# Design review: a minibinder against a DUF35 domain protein

Target, a DUF35 domain-containing protein from Candidatus Marsarchaeota (possibly one domain of it): MDSQFHSQLKTKKSFLEGLKRGEILFSQCEKCSQKYLPPREICKVCGSKSLALKPVDLSHAKVVACTFIQVPPERYSNEEGYGIAVVEFKDNLRLLGRLNTALKDPIKIVGLNVKVVVEKSKPDFWFEL

Starting binder, 63 residues: MKIRFFLKGRTFSLEVPEDPEEAIERFESFLRFLERNGYSPEEGYELVRALFEHYFFFGGFLQ

The predicted pose of the binder on its target:
């Protein structure tokens, strides 16, 4: 993988600072209006480096894909597996995160609304059914 | 880690390396394979795309 894909350290830092405020940030290109979640430093459409960071509207969050992963024994041996989901917000913004749910059936989960949880102190975020 | 995807009624399994850079390459290769073979955005494809974007942005798996 090209190491330049890890060069978004400034934008990642801003995203984490947003979480400390209870916000999940997306970026919008100031030239062509394209939106990115997770945020990007450089617009994929027009190449502009002028992007504004904005908070996602967390009140409308729906699961569009999910799965349950067996954690490798060596590093996460005390976990049987956990859920991950892609959640869609307004304006077709999508974000992957951990999914906390007693329901373990992806077919029944896709389409449901979720609560977005933001933990400010770590910081961290995840989704709850 | 092994992730299962359901695409056009088929099951695909992807073994994900622990090294984030190798994992990113694995996701990218899988996405190119899906695109070449005419797979459209579906629940499994979207999850692969989102995992790629997640690793790219965070530099690792979900932490």
């Amino acid at each position: 993988m090209d190491s330049q894909f890890h060069s978004q350290l400034k934008t990642k830092k801003s995203f984490l600072e947003g979480l400390k405020r209870g916000e999940i940030l997306f970026s919008q290109c100031e030239k062509c209006s394209q939106k990115y979640l997770p945020p990007r430093e450089i617009c994929k459409v027009c190449g502009s480096k002028s992007l504004a960071l904005k908070p996602v509207d967390l009140s409308h969050a729906k699961v569009v894909a999910c799965t349950f992963i067996q954690v490798p024994p060596e590093r996460y041996s005390n976990e049987e597996g956990y859920g991950i989901a892609v959640v869609e917000f307004k304006d077709n913004l999508r974000l992957l995160g951990r999914l906390n749910t007693a329901l373990k059936d992806p077919i029944k989960i896709v389409g449901l609304n979720v609560k977005v949880v933001v933990e400010k102190s770590k910081p961290d975020f995840w989704f709850e059914l | 880690m092994k992730i299962r995807f359901f695409l056009k009624g088929r099951t695909f399994s992807l073994e994900v390396p622990e090294d984030p850079e190798e994992a990113i390459e694995r996701f990218e290769s899988f996405l190119r394979f899906l695109e070449r073979n005419g797979y459209s955005p579906e629940e499994g494809y979207e999850l692969v795309r989102a995992l790629f974007e997640h690793y790219f942005f965070f530099g690792g798996f979900l932490q």

The site spanned a largely nonpolar strand surface on the target, including A65, T67, I69, I84, V86 and L96, and a patch where helical T11, K12 and F15 met loop residues P38 and P39. The binder covered it mainly with its second helix and the tail beyond. Every structure here was predicted, and each effect reflects a model's assessment of the interface rather than a measurement.

## The second helix and its surroundings

The first mutant, H54W/Q63N, was far less likely to bind than the starting design, by the model. Binder H54 had rested on target L96 from the second helix, while Q63, at the tail's end, had no stable contact. The mutant could not be placed reliably, and the pair left open which mutation was responsible.

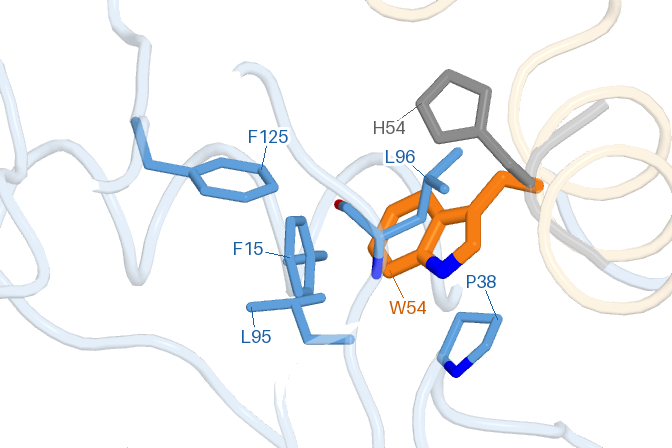
H54W near target F15, P38, L95, L96 and F125, with the old side chain gray, the new one orange and target residues blue. The close-ups each come from a single predicted structure, whose polar contacts are dashed; the description keeps to bonds found in a majority of the models.

H54W alone was also expected to reduce affinity sharply. Again the complex was uncertain, so this mutation was sufficient for the loss. Tryptophan's double ring may have been too bulky for the space histidine occupied against target L96.

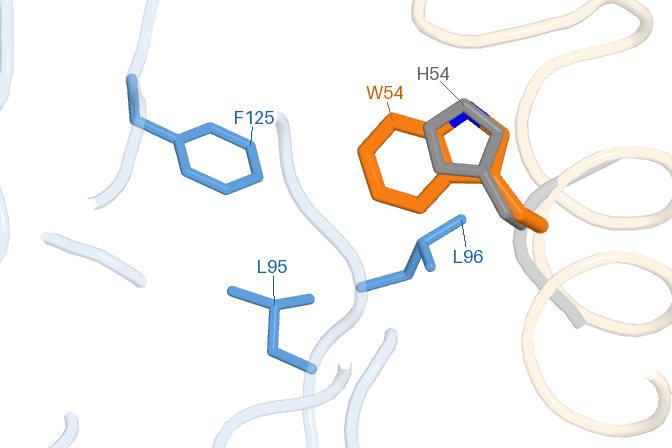
H54W beside target L95, L96 and F125.

With R4Q/F58V, binding became much less likely by the model, and no dependable pose emerged. Binder R4, on the first strand, had only grazed target T67. Helical F58 had lain against target F15 and made a backbone hydrogen bond with K12. Losing that aromatic packing was a plausible cause, though neither mutation was tested separately.

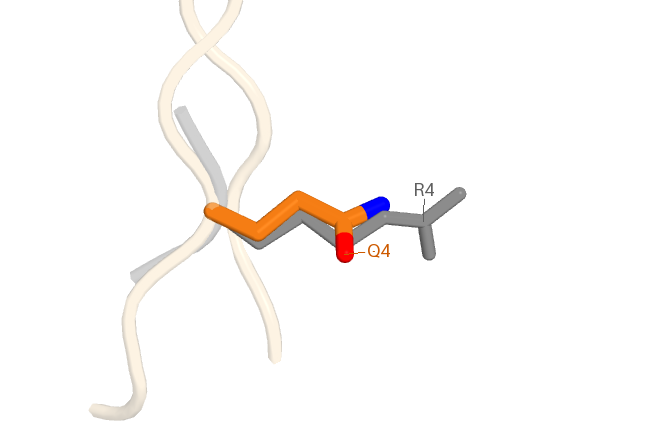
R4Q laid onto the earlier pose, with no target residue close enough to draw.

E25K left expected affinity about the same. Neither side chain at this position in the binder's first helix held a target contact, probably why the charge reversal was tolerated. The starting design remained the current lead.

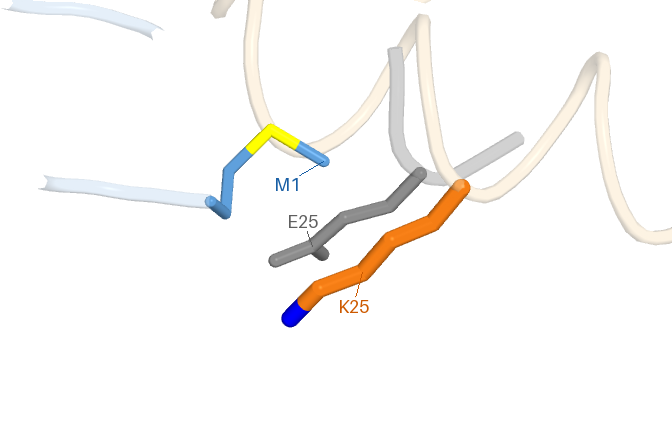
E25K near target M1.

E53D/F57V was expected to reduce affinity greatly. In the second helix, binder E53 had no persistent partner, whereas F57 had nestled among target T11, K12, F15, P38 and P39. Valine could hardly span that pocket, but the mutant's pose was unresolved and either mutation could have contributed.

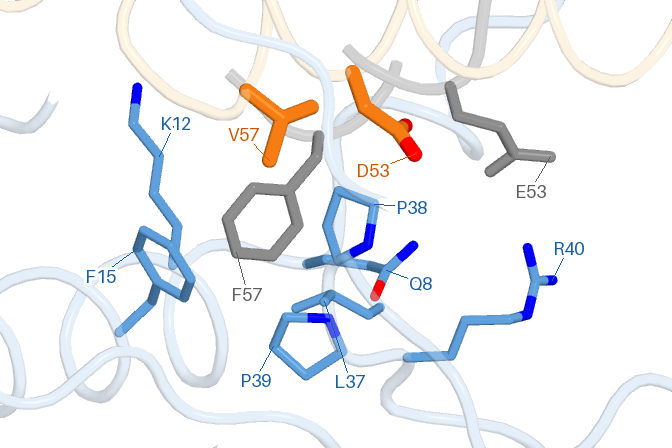
E53D/F57V laid onto the earlier pose, near target Q8, K12, F15, L37, P38, P39 and R40.

A50L made binding far less likely, by the model. The binder's alanine had sat against target V86 and L96, and with leucine no reliable arrangement was found. A methyl group probably let the helix approach closely, where a longer side chain would push it away.

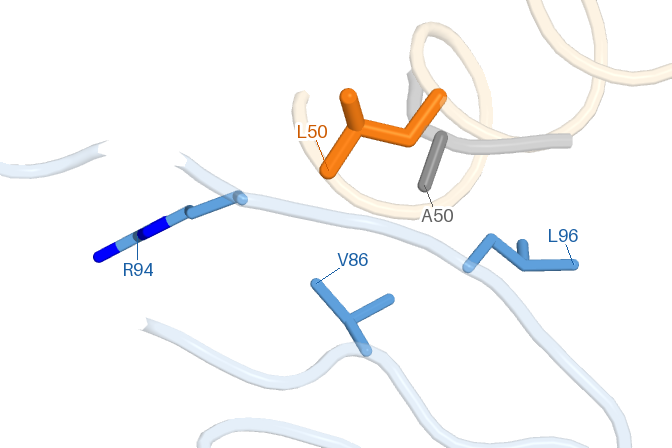
A50L beside target V86, R94 and L96.

A steep reduction in affinity was also expected for A50W. The still larger residue likewise left the pose uncertain, suggesting that target V86 and L96 offered little room, however hydrophobic the replacement.

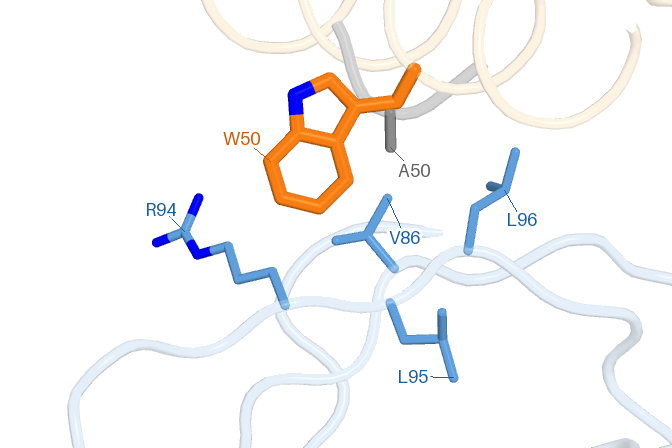
A50W among target V86, R94, L95 and L96.

## The target's N-terminal region

By the model, I24E was much less likely to bind. Binder I24, in the first helix, had touched target M1, and the mutant had no trustworthy pose. A charged glutamate would suit methionine poorly, though it might also have disturbed the binder's own fold.

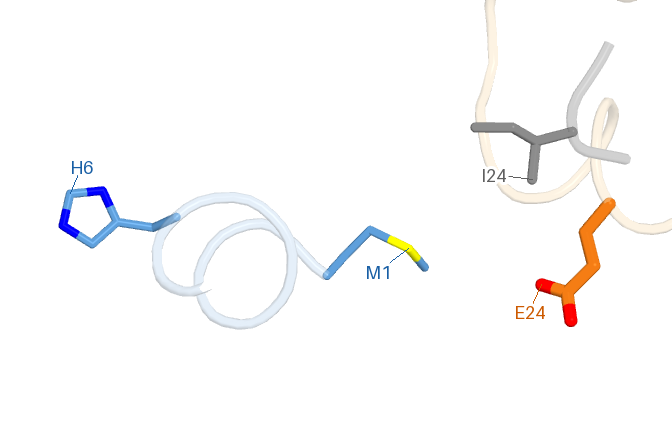
I24E near target M1 and H6.

F57M was expected to reduce affinity severely. Binder F57 had filled the pocket beside target F15, P38 and P39, and methionine gave no convincing complex. Though hydrophobic, its flexible chain lacks the flat face that an aromatic ring can present to prolines and phenylalanine.

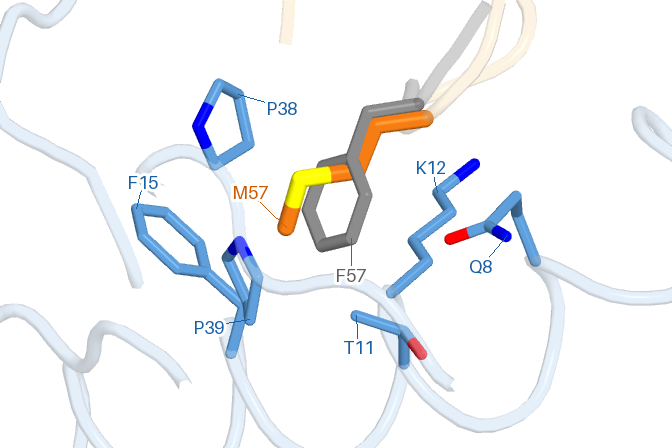
F57M among target Q8, T11, K12, F15, P38 and P39.

## The strand surface

For E46D, the model indicated a lower likelihood of binding. Binder E46, early in the second helix, had both leaned on target R94 and formed a salt bridge with it. The shorter aspartate kept the bridge but lost the packing, so preserving the charge pair did not by itself preserve the predicted affinity.

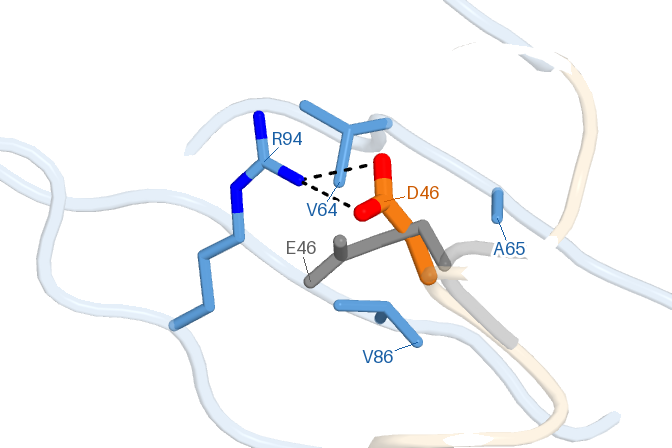
E46D near target V64, A65, V86 and R94.

L47V was expected to reduce affinity as well. Binder L47 had reached target T67 and I84; valine instead met A65, C66 and T67, and the binder shifted. Its A50 left target V86, while its L62 exchanged target R98 for F125. The shorter, beta-branched residue may have been unable to hold the helix in its original seat.

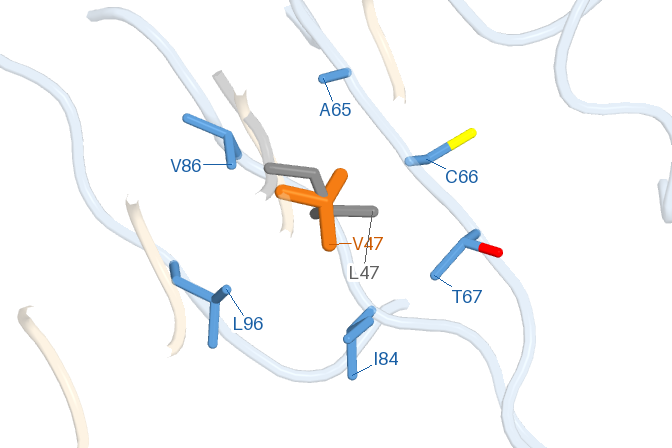
L47V among target A65, C66, T67, I84, V86 and L96.

## Around the target's P38–R40 loop

E53N was far less likely to bind, by the model. Binder E53 had shown no lasting contact and the mutant could not be positioned with confidence, so the contacts did not explain the loss. Target R40 and K44 lay nearby, and a long acidic side chain may have complemented their charge.

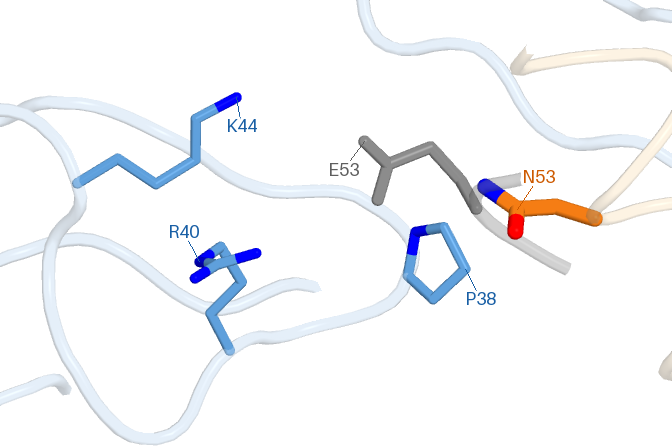
E53N laid onto the earlier pose, near target P38, R40 and K44.

F57L brought another large expected reduction in affinity. Like methionine, leucine yielded no settled pose in place of the binder's phenylalanine. The pocket at target F15, P38 and P39 appeared to need ring shape as well as hydrophobicity.

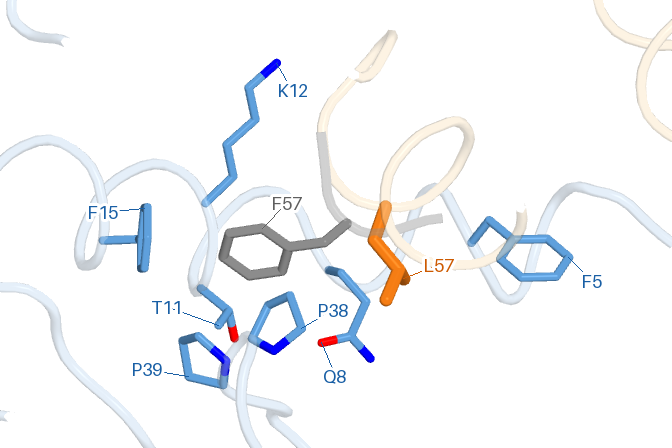
F57L among target F5, Q8, T11, K12, F15, P38 and P39.

## The two ends of the second helix

P41T was expected to enhance affinity, and it became the current lead. Neither residue, in the binder loop preceding the second helix, made a steady contact. However, binder E46 gained packing against target V86, and binder L47 against A65 and C66. The effect was presumably indirect, with release of proline's backbone constraint perhaps letting the helix settle differently.

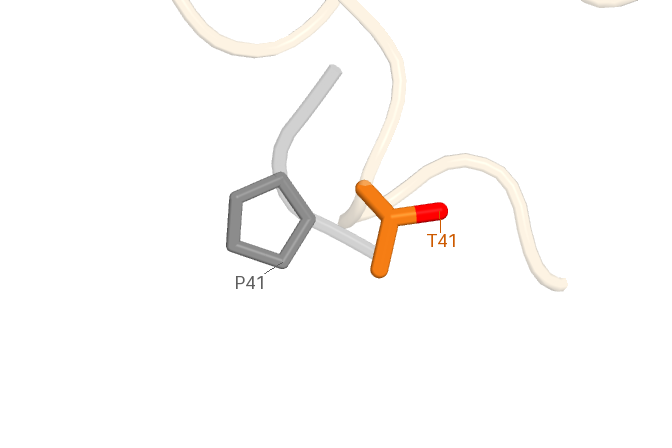
P41T, with no target residue close enough to draw.

Added to that lead, E46A/F61P made binding more likely by the model, and both mutations were carried forward. Binder E46 gave up its packing on target V86 and R94 and its salt bridge, leaving an alanine that merely brushed the surface. In the tail, F61 had contacted target I69, Y82 and I84, while proline had no stable partner.

Elsewhere, binder F56 gained target R40 and binder L62 gained I84 and L96, while binder I3 lost target I69 and binder L47 lost A65 and C66. Proline may have stiffened the tail and helped seat L62, but neither mutation could be credited alone. The salt bridge was dispensable in this combination.

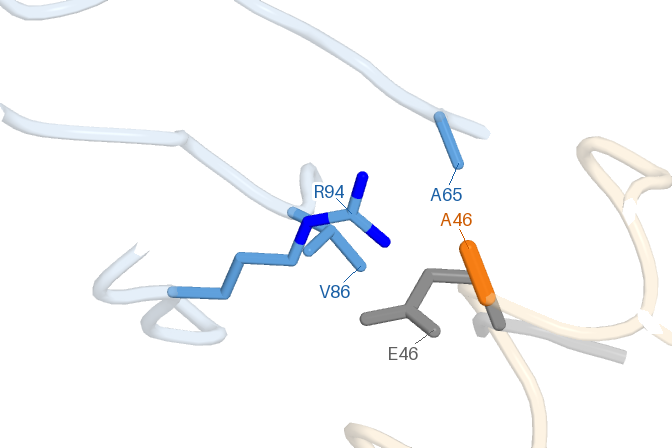
E46A near target A65, V86 and R94.

## The tail and the L96 patch

Q63N made no appreciable difference to expected affinity and was not kept. The binder's terminal glutamine had skimmed target R98, and asparagine formed a backbone hydrogen bond with it. Binder F56 meanwhile lost target R40, which may have offset any gain.

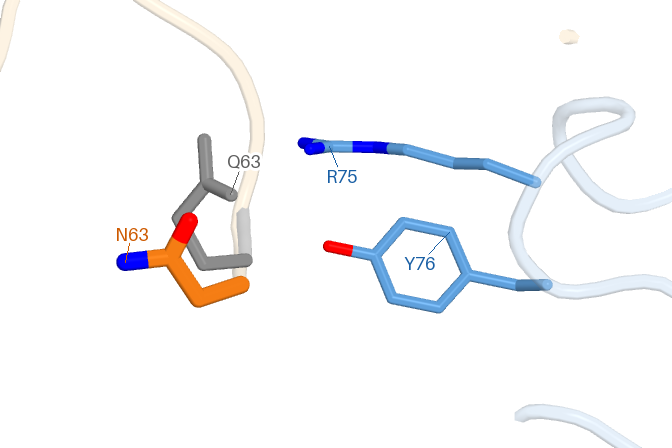
Q63N near target R75 and Y76.

S13T/H54W was less likely to bind than the current lead, by the model. Binder position 13, on the second strand, had no steady contact either way. W54 kept target L96 and added F125, and binder L51 gained target I84. However, binder F56 lost target R40 and binder L62 lost R98, suggesting that the larger ring was accommodated at its neighbours' expense.

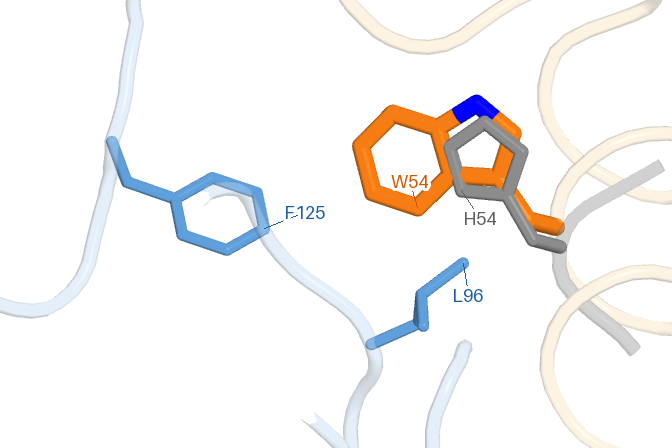
H54W beside target L96 and F125.

H54W alone on the current lead was also expected to reduce affinity, so S13T was not needed for a loss. Tryptophan again reached target L96 and F125, but the added contact brought no benefit. The penalty was milder than on the starting design; crowding remained a possible cause, which the contacts did not establish.

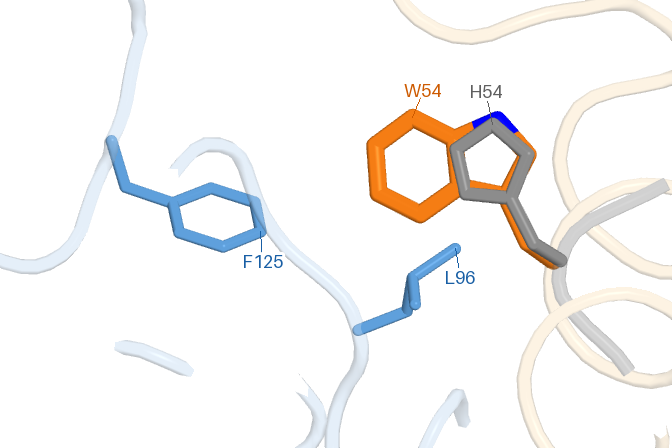
H54W against target L96 and F125.

## The design and its target

The best design was P41T/E46A/F61P, with a confidently modelled interface and a far greater predicted likelihood of binding than the start: MKIRFFLKGRTFSLEVPEDPEEAIERFESFLRFLERNGYSTEEGYALVRALFEHYFFFGGPLQ

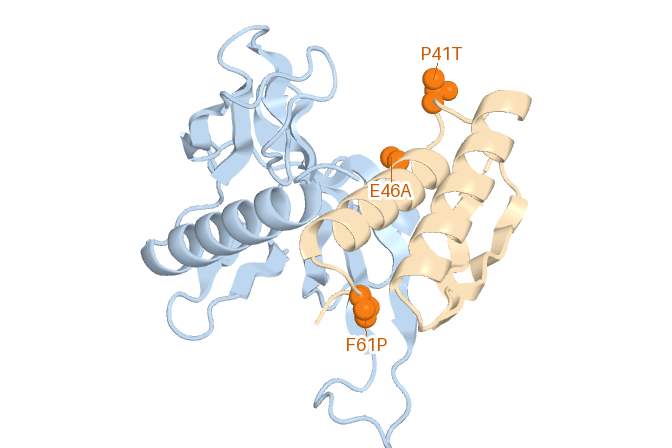
The final complex, with the target pale blue, the binder pale orange and the side chains that differ from the start as orange spheres.

The predictions favored a closely seated second helix. On the binder, that meant leucine at 47 to reach target T67 and I84, a small alanine at 50 against V86 and L96, and histidine at 54 over L96. Binder F57 supplied the aromatic ring for the pocket of target T11, K12, F15, P38 and P39. They also favored binder I24, and E53, whose salt bridge with target R40 in the final model offered a possible reason for its sensitivity.

Binder F58 against target F15, and binder L62 across target I84, L96, G97 and R98, extended the modelled interface, although neither was tested alone. Threonine was preferred at binder position 41, and A46 with P61 as a pair. The predictions argued against bulk at binder positions 50 and 54, aliphatic replacements at 57, valine at 47, asparagine at 53, glutamate at 24 and aspartate at 46.